The binder in this tutorial covers a patch of deoxycytidine triphosphate deaminase built from beta strands and neighbouring loops, where aromatic and aliphatic side chains lie among charged ones.

The target sequence: MSYGLSSYGYDIRMSREFMIFENKGTTLMDPKAVDMQALVSFEGDAAIIPPNSFALAKTVEYFRIPRDVLTICVGKSTYARCGIIINVTPFEPEWEGTATLEISNTSPVPAKIYAEEGIAQVIFLSADGVCEVSYGDRKGKYQGQKDITLSRV

The starting design, a 72-residue minibinder: GRIIIAQFKDNTLTVYIYDEKGNEIKKYTIPADGDFDFDEFEKLAKKDFPKLDDYTFAYIEDPKNKTLIFIK

Here is the predicted structure of the unmutated complex.
């Protein structure tokens, strides 16, 4: 799948490093108490996500978002048509880092996600004014991240 | 407004200019030798685009190249 420059943005890639949720006894997903044993790390050319499960990955690309730029991230339709939902947290003004990819398999069969191929598109928008408080000004909890980051409270 | 995208890859600076409808209206390629830091790239780009200060840019880096997307 294509990646890199487009007319209005950039097509981003999943890296070769990812974590797959493999339920081994978790009865409740609690974002305040994530079971680290259920997230199994892999490295490879593709992630295989079990039915009704998910993976966390990071982008190949490192981003620096200016103060007056907003971003919208949309998963590629090729994956969406297979019941694969790709979520990328919006890049707030003045944020920098690698993005975390949250990849959900909503289908009843295993899903294959290709590493180092296009997975989502980032669209850059000019803000009419400077944000009242930027991500850097709030000392955002994911500022400067370069590895897959688990949920933080 | 116009969108200007500049990419450094394989010792080459490539600059794309798009119109308001997203059509590529100009592309040119500049040989760029040696290591090239972001500040030096910005100085070089201002020579070709004197009003670069009127643009905001997003920076994207992957293992093989660096990309600036200039947004007006």
């Amino acid at each position: 799948m294509s990646y890199g420059l487009s007319s209005y943005g950039y097509d981003i890639r999943m890296s070769r490093e990812f974590m797959i949720f493999e339920n081994k006894g978790t009865t409740l997903m609690d974002p305040k108490a994530v079971d680290m044993q259920a997230l199994v790390s892999f490295e490879g050319d593709a992630a295989i996500i079990p039915p009704n499960s998910f993976a966390l990955a990071k982008t190949v690309e490192y981003f620096r978002i200016p103060r007056d730029v907003l971003t919208i991230c949309v998963g590629k339709s090729t994956y969406a048509r297979c019941g694969i939902i790709i979520n990328v947290t919006p890049f707030e003004p003045e944020w920098e880092g690698t993005a975390t990819l949250e990849i959900s398999n909503t289908s009843p069969v295993p899903a294959k996600i290709y590493a180092e191929e296009g997975i989502a598109q980032v669209i850059f928008l000019s803000a009419d004014g400077v944000c009242e408080v930027s991500y850097g000004d709030r000392k955002g909890k994911y500022q400067g991240q370069k590895d897959i980051t688990l949920s933080r409270v | 407004g116009r969108i200007i995208i500049a990419q450094f890859k394989d010792n080459t600076l490539t600059v794309y200019i798009y119109d308001e409808k997203g059509n590529e209206i100009k592309k040119y390629t500049i040989p760029a030798d040696g290591d090239f830091d972001f500040d030096e790239f910005e100085k070089l780009a201002k020579k070709d685009f004197p009003k670069l200060d009127d643009y905001t840019f997003a920076y994207i880096e992957d293992p093989k190249n660096k990309t600036l997307i200039f947004i007006k």

Every structure and every effect on binding here is a computer's judgement of a predicted interface, with nothing measured. Each round makes replacements in the best binder so far, called the template. The first template is the starting design, which cannot be placed on the target with confidence.

What do p.Ile60Met and p.Asn65Leu do to the binder's affinity for the target? They are predicted to lower it. Strand 4 trades a branched side chain for a flexible one, and strand 5 trades an amide for a hydrocarbon. Neither design docks reliably, so contacts cannot explain the loss, and the template stays.

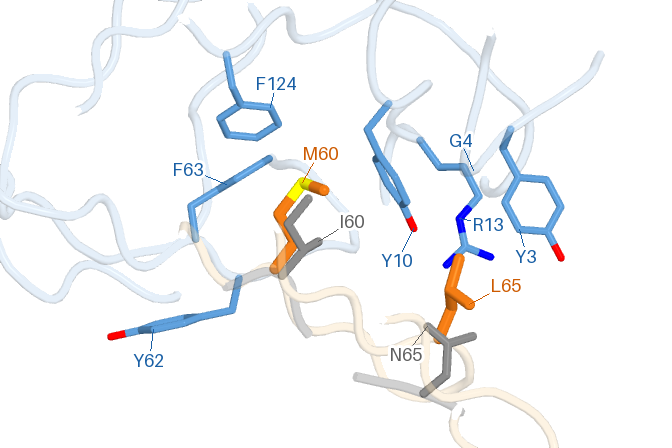
The binder's p.Ile60Met and p.Asn65Leu near target Tyr3, Tyr10, Phe63 and Phe124, with old side chains gray, new ones orange and target residues blue. In every panel, a dashed line is a polar contact in that particular model; the text goes by what most predictions agree on, which may be fewer bonds.

Would a variant with p.Tyr18Phe and p.Ile60Asn bind better or worse than the template? Worse, by prediction. Strand 2 loses a hydroxyl, and a hydrophobic position on strand 4 turns polar. Again there is no trustworthy placement to interpret, and both replacements are dropped.

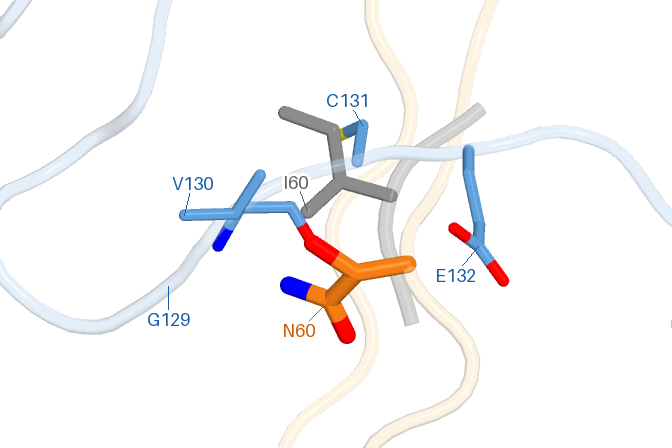
The binder's p.Ile60Asn near target Gly129, Val130, Cys131 and Glu132, with the old binder laid onto the new pose.

Imagine a binder that differs from the template only by p.Gln7Asp and p.Tyr59Val: how would its affinity compare? It is predicted to be higher, and this design becomes the template. A credible complex now appears. On binder strand 4, Val59 rests against target Arg64, and their backbones share a hydrogen bond, as paired strands do. On strand 1, Asp7 meets target Leu5. Valine favors strand geometry and may encourage the pairing, though either replacement could be responsible.

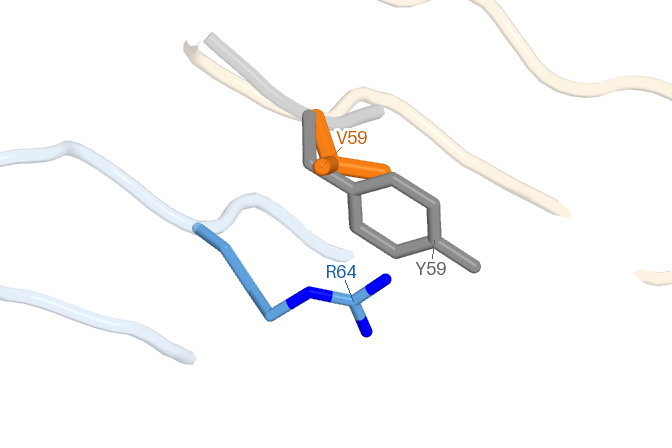
The binder's p.Tyr59Val beside target Arg64.

In short, what is the expected effect of p.Val59Phe and p.Glu61Lys? They are expected to diminish binding greatly, so the template stands. In it, binder Val59 and Glu61 bond to the backbones of target Arg64 and Tyr62, respectively, and the glutamate also forms a salt bridge with that arginine. The variant has no dependable placement. Lysine may repel the arginine, and phenylalanine may crowd it.

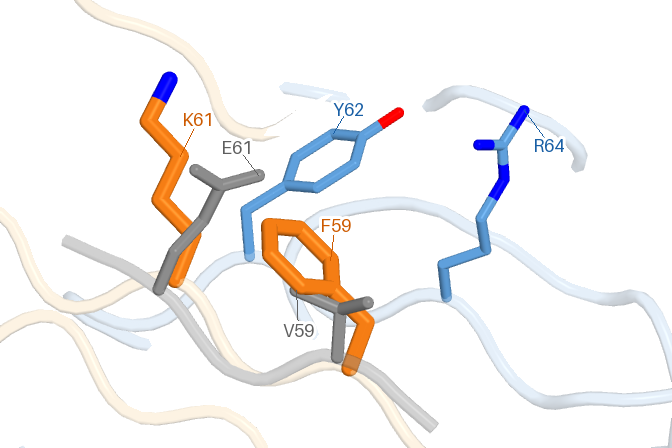
The binder's p.Glu61Lys and p.Val59Phe with target Tyr62 and Arg64.

Do p.Ile60Ser, p.Glu61Pro, p.Asp62Asn and p.Lys66Arg disrupt association with the target? Yes, severely in the prediction, and none is kept. The template's Ile60 nestles among target Tyr10, Glu61, Phe63 and Phe124, its Asp62 pairs with target Arg13, and its Lys66 lies near the similarly charged target Arg64. Serine gives up hydrophobic bulk, asparagine gives up the charge, and proline lacks the backbone NH used in strand pairing. Any of these could explain why the docking becomes uncertain.

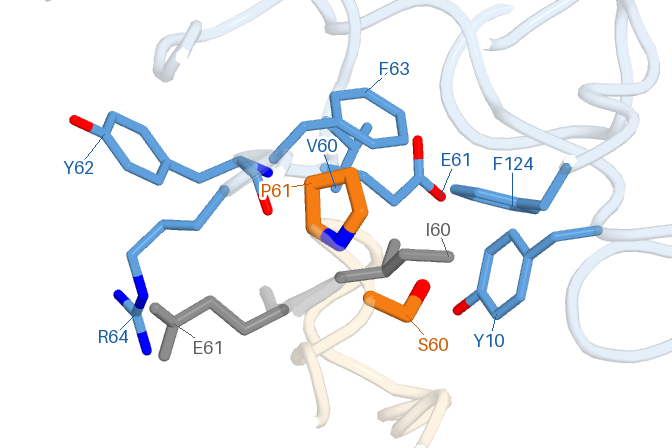
The binder's p.Ile60Ser and p.Glu61Pro, laid onto the earlier pose, with target Tyr10, Tyr62, Phe63 and Phe124.

What do p.Lys9Pro and p.Lys72Ile do to affinity? They lower it sharply in the model and are discarded. Binder Lys9 only grazes target Tyr3, as the terminal Lys72 does target Ser126, so these contacts hardly explain why a clear binding position disappears. Proline may instead distort the binder's first strand.

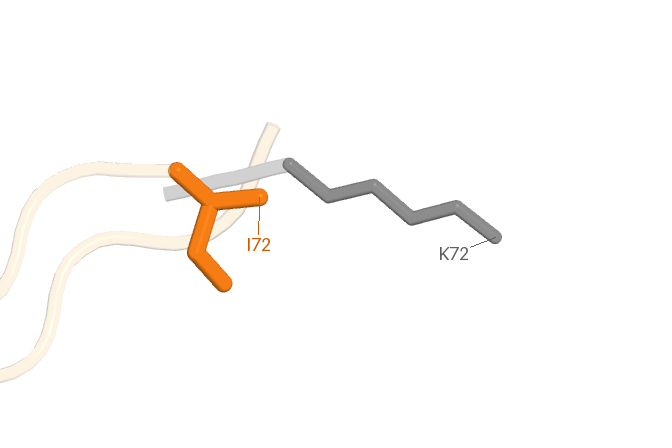
The binder's p.Lys72Ile, laid onto the earlier pose, with no target residue close enough to draw.

Would the variant with p.Val59Ala and p.Lys72Tyr bind better or worse? Far worse, the prediction says, so the template holds. Alanine can still make backbone hydrogen bonds, but it offers target Arg64 less surface than valine and is less inclined to form a strand. That may be why the binder no longer settles, although the new ring at its terminus, where lysine skims target Ser126, could also contribute.

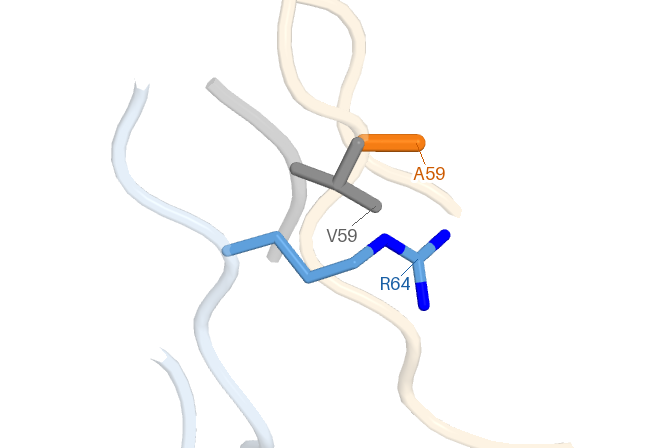
The binder's p.Val59Ala, laid onto the earlier pose, beside target Arg64.

Suppose the template acquires p.Lys9Val, p.Thr56Tyr, p.Glu61Met and p.Ile69Phe: how would affinity compare? Computed affinity is much lower, and the set is dropped. In the template, Thr56 sits against target Pro66 and Asp68, and Ile69 against target Phe124. Aromatic rings may be too large for these spots, while methionine cannot keep the salt bridge to target Arg64. With Lys9 also changed and the placement now doubtful, the causes cannot be separated.

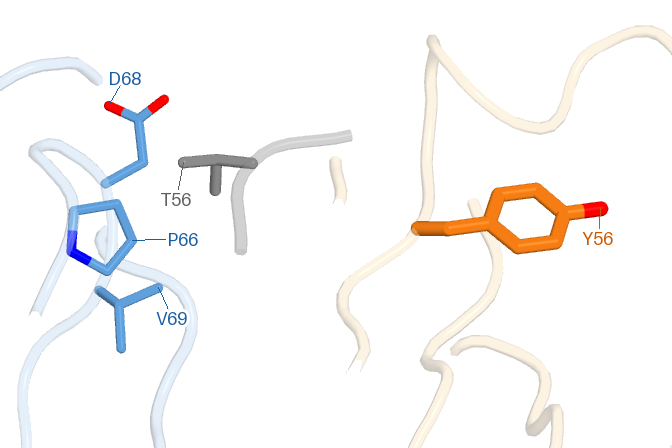
The binder's p.Thr56Tyr, laid onto the earlier pose, with target Pro66, Asp68 and Val69.

What effect should we expect from p.Thr67Glu and p.Lys72His? Binding is expected to fall steeply, leaving the template unchanged. Binder Thr67, on strand 5, leans on target Tyr10, whereas Lys72 has only its faint contact with target Ser126. A longer, charged side chain may be hard to accommodate beside the tyrosine ring, but the variant's position is too uncertain to confirm this.

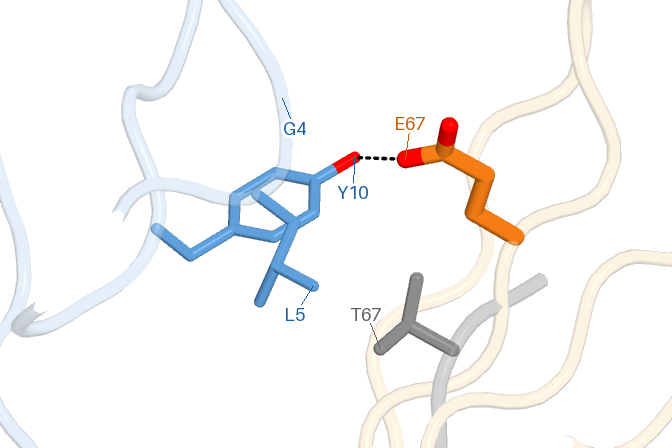
The binder's p.Thr67Glu with target Gly4, Leu5 and Tyr10.

Do p.Tyr16Phe and p.Lys72Arg disrupt association? Yes, modelled association weakens, and neither is retained. Binder Tyr16, on strand 2, lies against target Leu5. Phenylalanine does not hold that contact, and binder Asp7 loses the same leucine. Since Arg72 brushes target Ser126 just as lysine does, the missing hydroxyl is a plausible cause, though it is not tested alone.

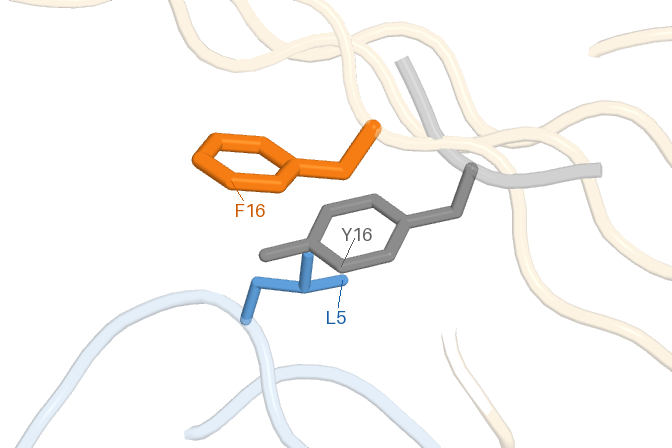
The binder's p.Tyr16Phe beside target Leu5.

What do p.Thr56Ser and p.Phe57Leu do to affinity? They raise it in the prediction, and both enter the template. Where threonine on strand 4 simply rests against target Pro66 and Asp68, Ser56 makes a hydrogen bond to the aspartate. Leu57, like the phenylalanine before it, has only glancing contact with target Arg64 and Pro66. Without threonine's methyl group, the hydroxyl may turn more freely toward its partner.

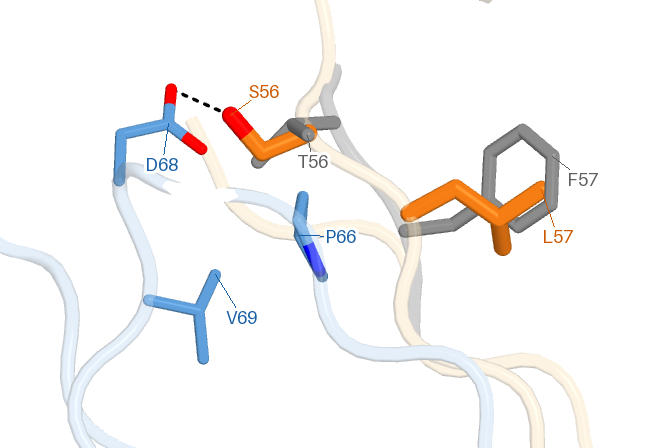
The binder's p.Thr56Ser and p.Phe57Leu with target Pro66, Asp68 and Val69.

Would a variant carrying p.Ser56Tyr, p.Val59Met, p.Glu61Lys and p.Asn65Ser bind better or worse? It is predicted to bind far worse and is set aside. No reliable complex remains to show the bond from binder Ser56 to target Asp68, the strand pairing, or the light touch of Asn65 on target Tyr3. In this template, binder Glu61 keeps its backbone bond but no longer bridges to target Arg64, so losing that bridge is not the explanation. Extra bulk and positive charge along strand 4 may be.

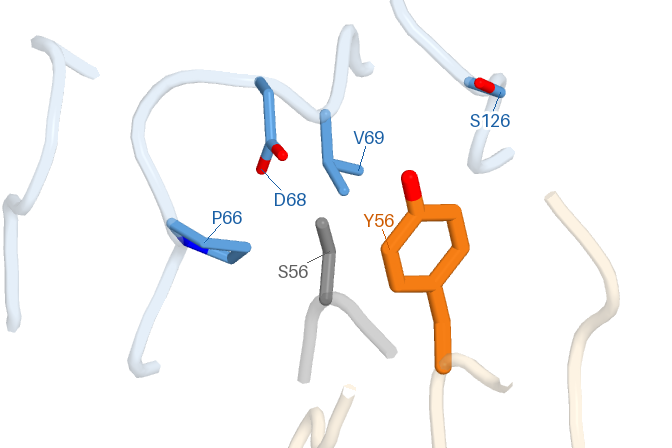
The binder's p.Ser56Tyr, laid onto the earlier pose, with target Pro66, Asp68, Val69 and Ser126.

Picture the template with only p.Ala58Met and p.Glu61Trp added: how would affinity compare? It is much lower by computation, so neither stays. Binder Ala58 touches target Phe124, and binder Glu61 pairs with the backbone of target Tyr62. Both new side chains are considerably larger and might keep strand 4 from lying close, which would fit the variant's failure to dock convincingly.

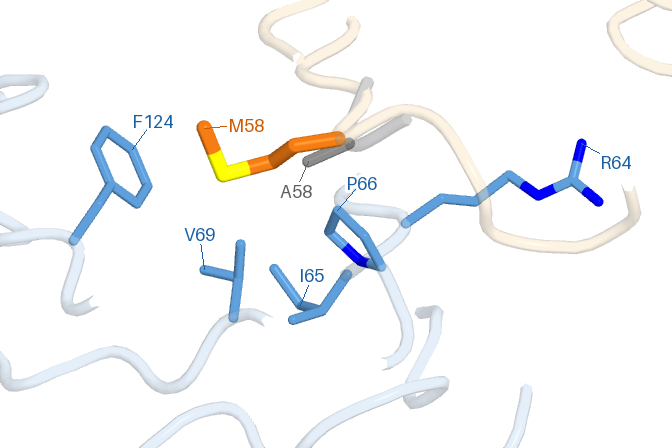
The binder's p.Ala58Met among target Ile65, Pro66, Val69 and Phe124.

Briefly, what should p.Asp7Met and p.Asp62Leu do to binding? They are expected to diminish it greatly, and the template is kept. Binder Asp7 contacts target Leu5, while Asp62 forms a salt bridge with target Arg13 despite lying near the negative target Glu61. With both acids made hydrophobic, the binder's position becomes unclear. Leaving the arginine without an acidic partner may be part of the cost.

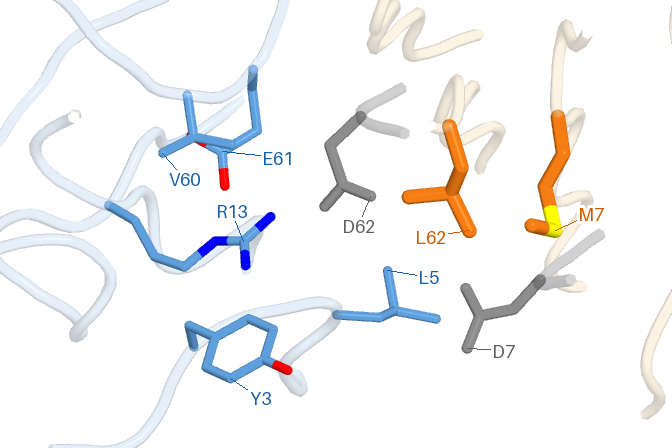
The binder's p.Asp62Leu and p.Asp7Met with target Leu5, Arg13, Val60 and Glu61.

Do p.Ala58Pro and p.Ile60Val disrupt association? Yes, the predicted loss is large, and both are rejected. Binder Ala58 and Ile60 each meet target Phe124, with the isoleucine also reaching target Tyr10, Glu61 and Phe63. Proline may bend the pairing strand, and valine may underfill the aromatic patch, but there is no secure model of the complex to decide between them.

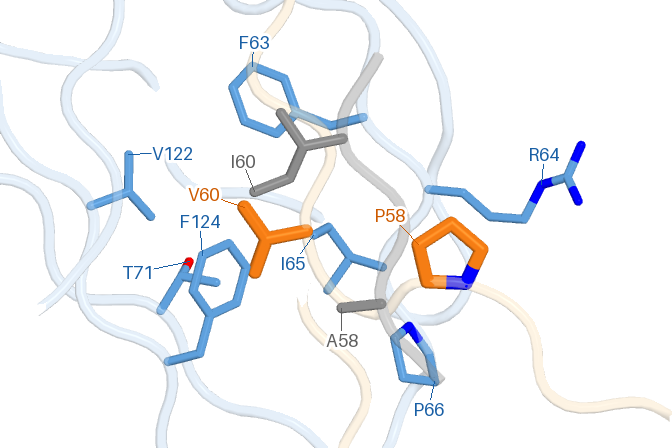
The binder's p.Ile60Val and p.Ala58Pro, laid onto the earlier pose, with target Phe63, Pro66 and Phe124.

What do p.Lys21Asn, p.Phe38Glu, p.Asp62Thr and p.Lys64Glu do to affinity? They raise the predicted affinity, giving a new template. Binder Glu38, on helix 1, forms a salt bridge with target Arg64, and Glu64, in a loop, forms one with target Arg13. Neither position has a lasting contact beforehand. Thr62 gives up aspartate's bridge to that same Arg13 and lies against target Val60 and Glu61 without the charge repulsion. Asn21, like the lysine it replaces, has no consistent partner. The binder also shifts, and its Thr67 leaves target Tyr10. Better matching of charges probably helps, though no single replacement can be credited.

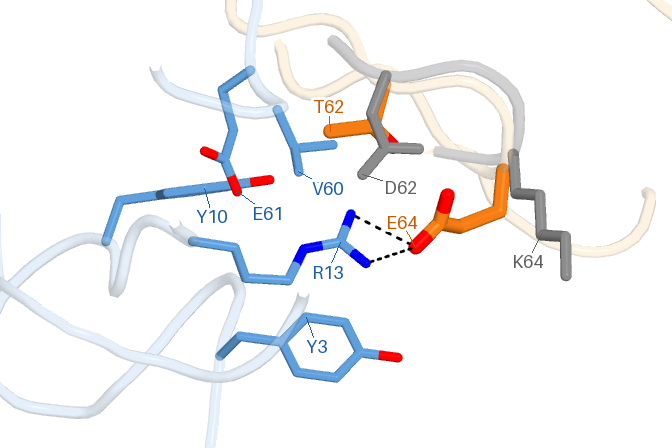
The binder's p.Asp62Thr and p.Lys64Glu with target Arg13, Val60 and Glu61.

Would the variant with p.Ile3Arg and p.Ala58Val bind better or worse? Better, according to the prediction, and both are carried forward. On strand 1, where isoleucine makes no persistent contact, Arg3 hydrogen-bonds to the backbone of target Phe124. Val58 keeps alanine's contact with that phenylalanine and adds target Pro66 and Val69. A compact, branched side chain may fill this space in a way that methionine and proline cannot, although the gain belongs to the pair.

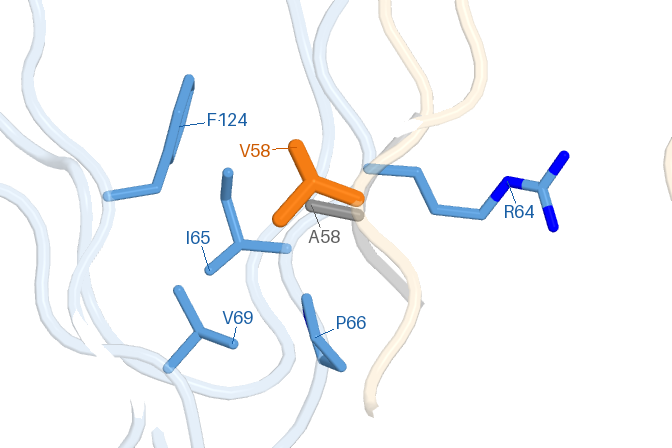
The binder's p.Ala58Val among target Pro66, Val69 and Phe124.

Imagine adding p.Ser56Pro, p.Leu57Asp, p.Val59Thr and p.Asn65Thr: how would affinity compare? It is modelled as lower, so the template stays. Binder Pro56 loses serine's hydrogen bond to target Asp68 and merely skims target Pro66. Thr59 preserves valine's contacts with target Arg64, and binder positions 57 and 65 still touch only lightly. Elsewhere, binder Glu38 loses its salt bridge and Thr67 loses a contact it has by now made with target Leu5. These losses may outweigh any relief as binder Lys66 parts from target Arg64.

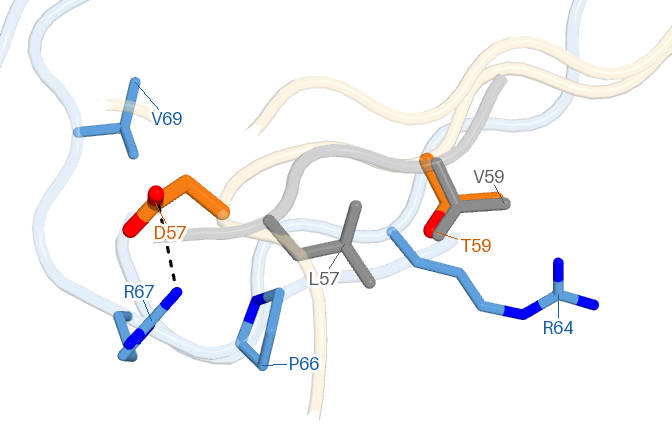
The binder's p.Val59Thr and p.Leu57Asp with target Arg64, Pro66, Arg67 and Val69.

What is the expected effect of p.Arg3Tyr and p.Ile60Gln? Binding is expected to drop sharply, and neither is adopted. Binder Tyr3 loses arginine's bond to the backbone of target Phe124 and just brushes target Tyr8. Gln60 still meets target Glu61 and Phe63 but no longer Tyr10 or Phe124, suggesting that an amide suits this aromatic patch poorly. Although binder Ile69 picks up target Tyr10, Asp7 and Thr67 let go of target Leu5, and Ile71 of target Val69.

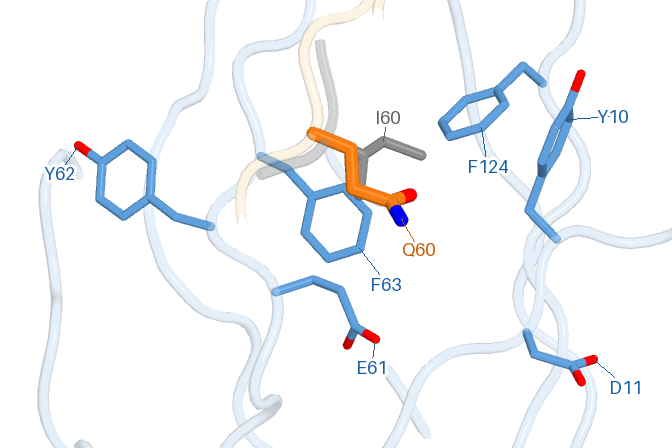
The binder's p.Ile60Gln with target Tyr10, Glu61, Phe63 and Phe124.

The best design overall is the template formed by p.Ile3Arg and p.Ala58Val, which also carries p.Gln7Asp, p.Lys21Asn, p.Phe38Glu, p.Thr56Ser, p.Phe57Leu, p.Tyr59Val, p.Asp62Thr and p.Lys64Glu. It is predicted to bind far better than the starting design, through a confidently modelled interface.

Its sequence: GRRIIADFKDNTLTVYIYDENGNEIKKYTIPADGDFDEDEFEKLAKKDFPKLDDYSLVVIETPENKTLIFIK

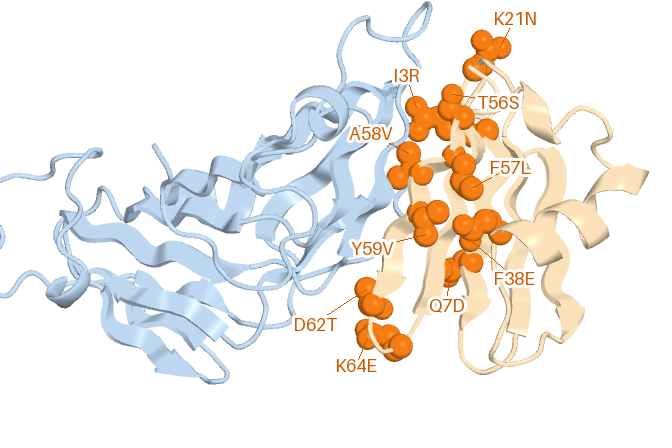
The whole final complex, with the target pale blue, the binder pale orange and side chains that differ from the start as orange spheres.

For this target, the predictions favor a binder whose strand 4 pairs with the target's backbone, joining binder Val59 to target Arg64 and binder Glu61 to target Tyr62. They favor branched hydrophobic side chains around target Phe124, supplied by binder Val58, Ile60, Ile69 and Ile71, while binder Ile5, Asp7, Tyr16 and Thr67 gather around target Leu5. The preferred polar groups are a small hydroxyl at binder position 56 for target Asp68, arginine at 3 for the backbone of target Phe124, and acids at 38 and 64 for target Arg64 and Arg13. With that last arginine paired, a neutral threonine at binder position 62 suits the spot beside target Glu61.

Because every round combines replacements, the things to avoid are inferences. The predictions disfavor proline in the binder's strands, bulky side chains at its positions 56, 58 and 59, smaller or polar ones at 60, lysine at 61, and changes that leave target Arg13 without an acidic partner or loosen the contacts around target Leu5.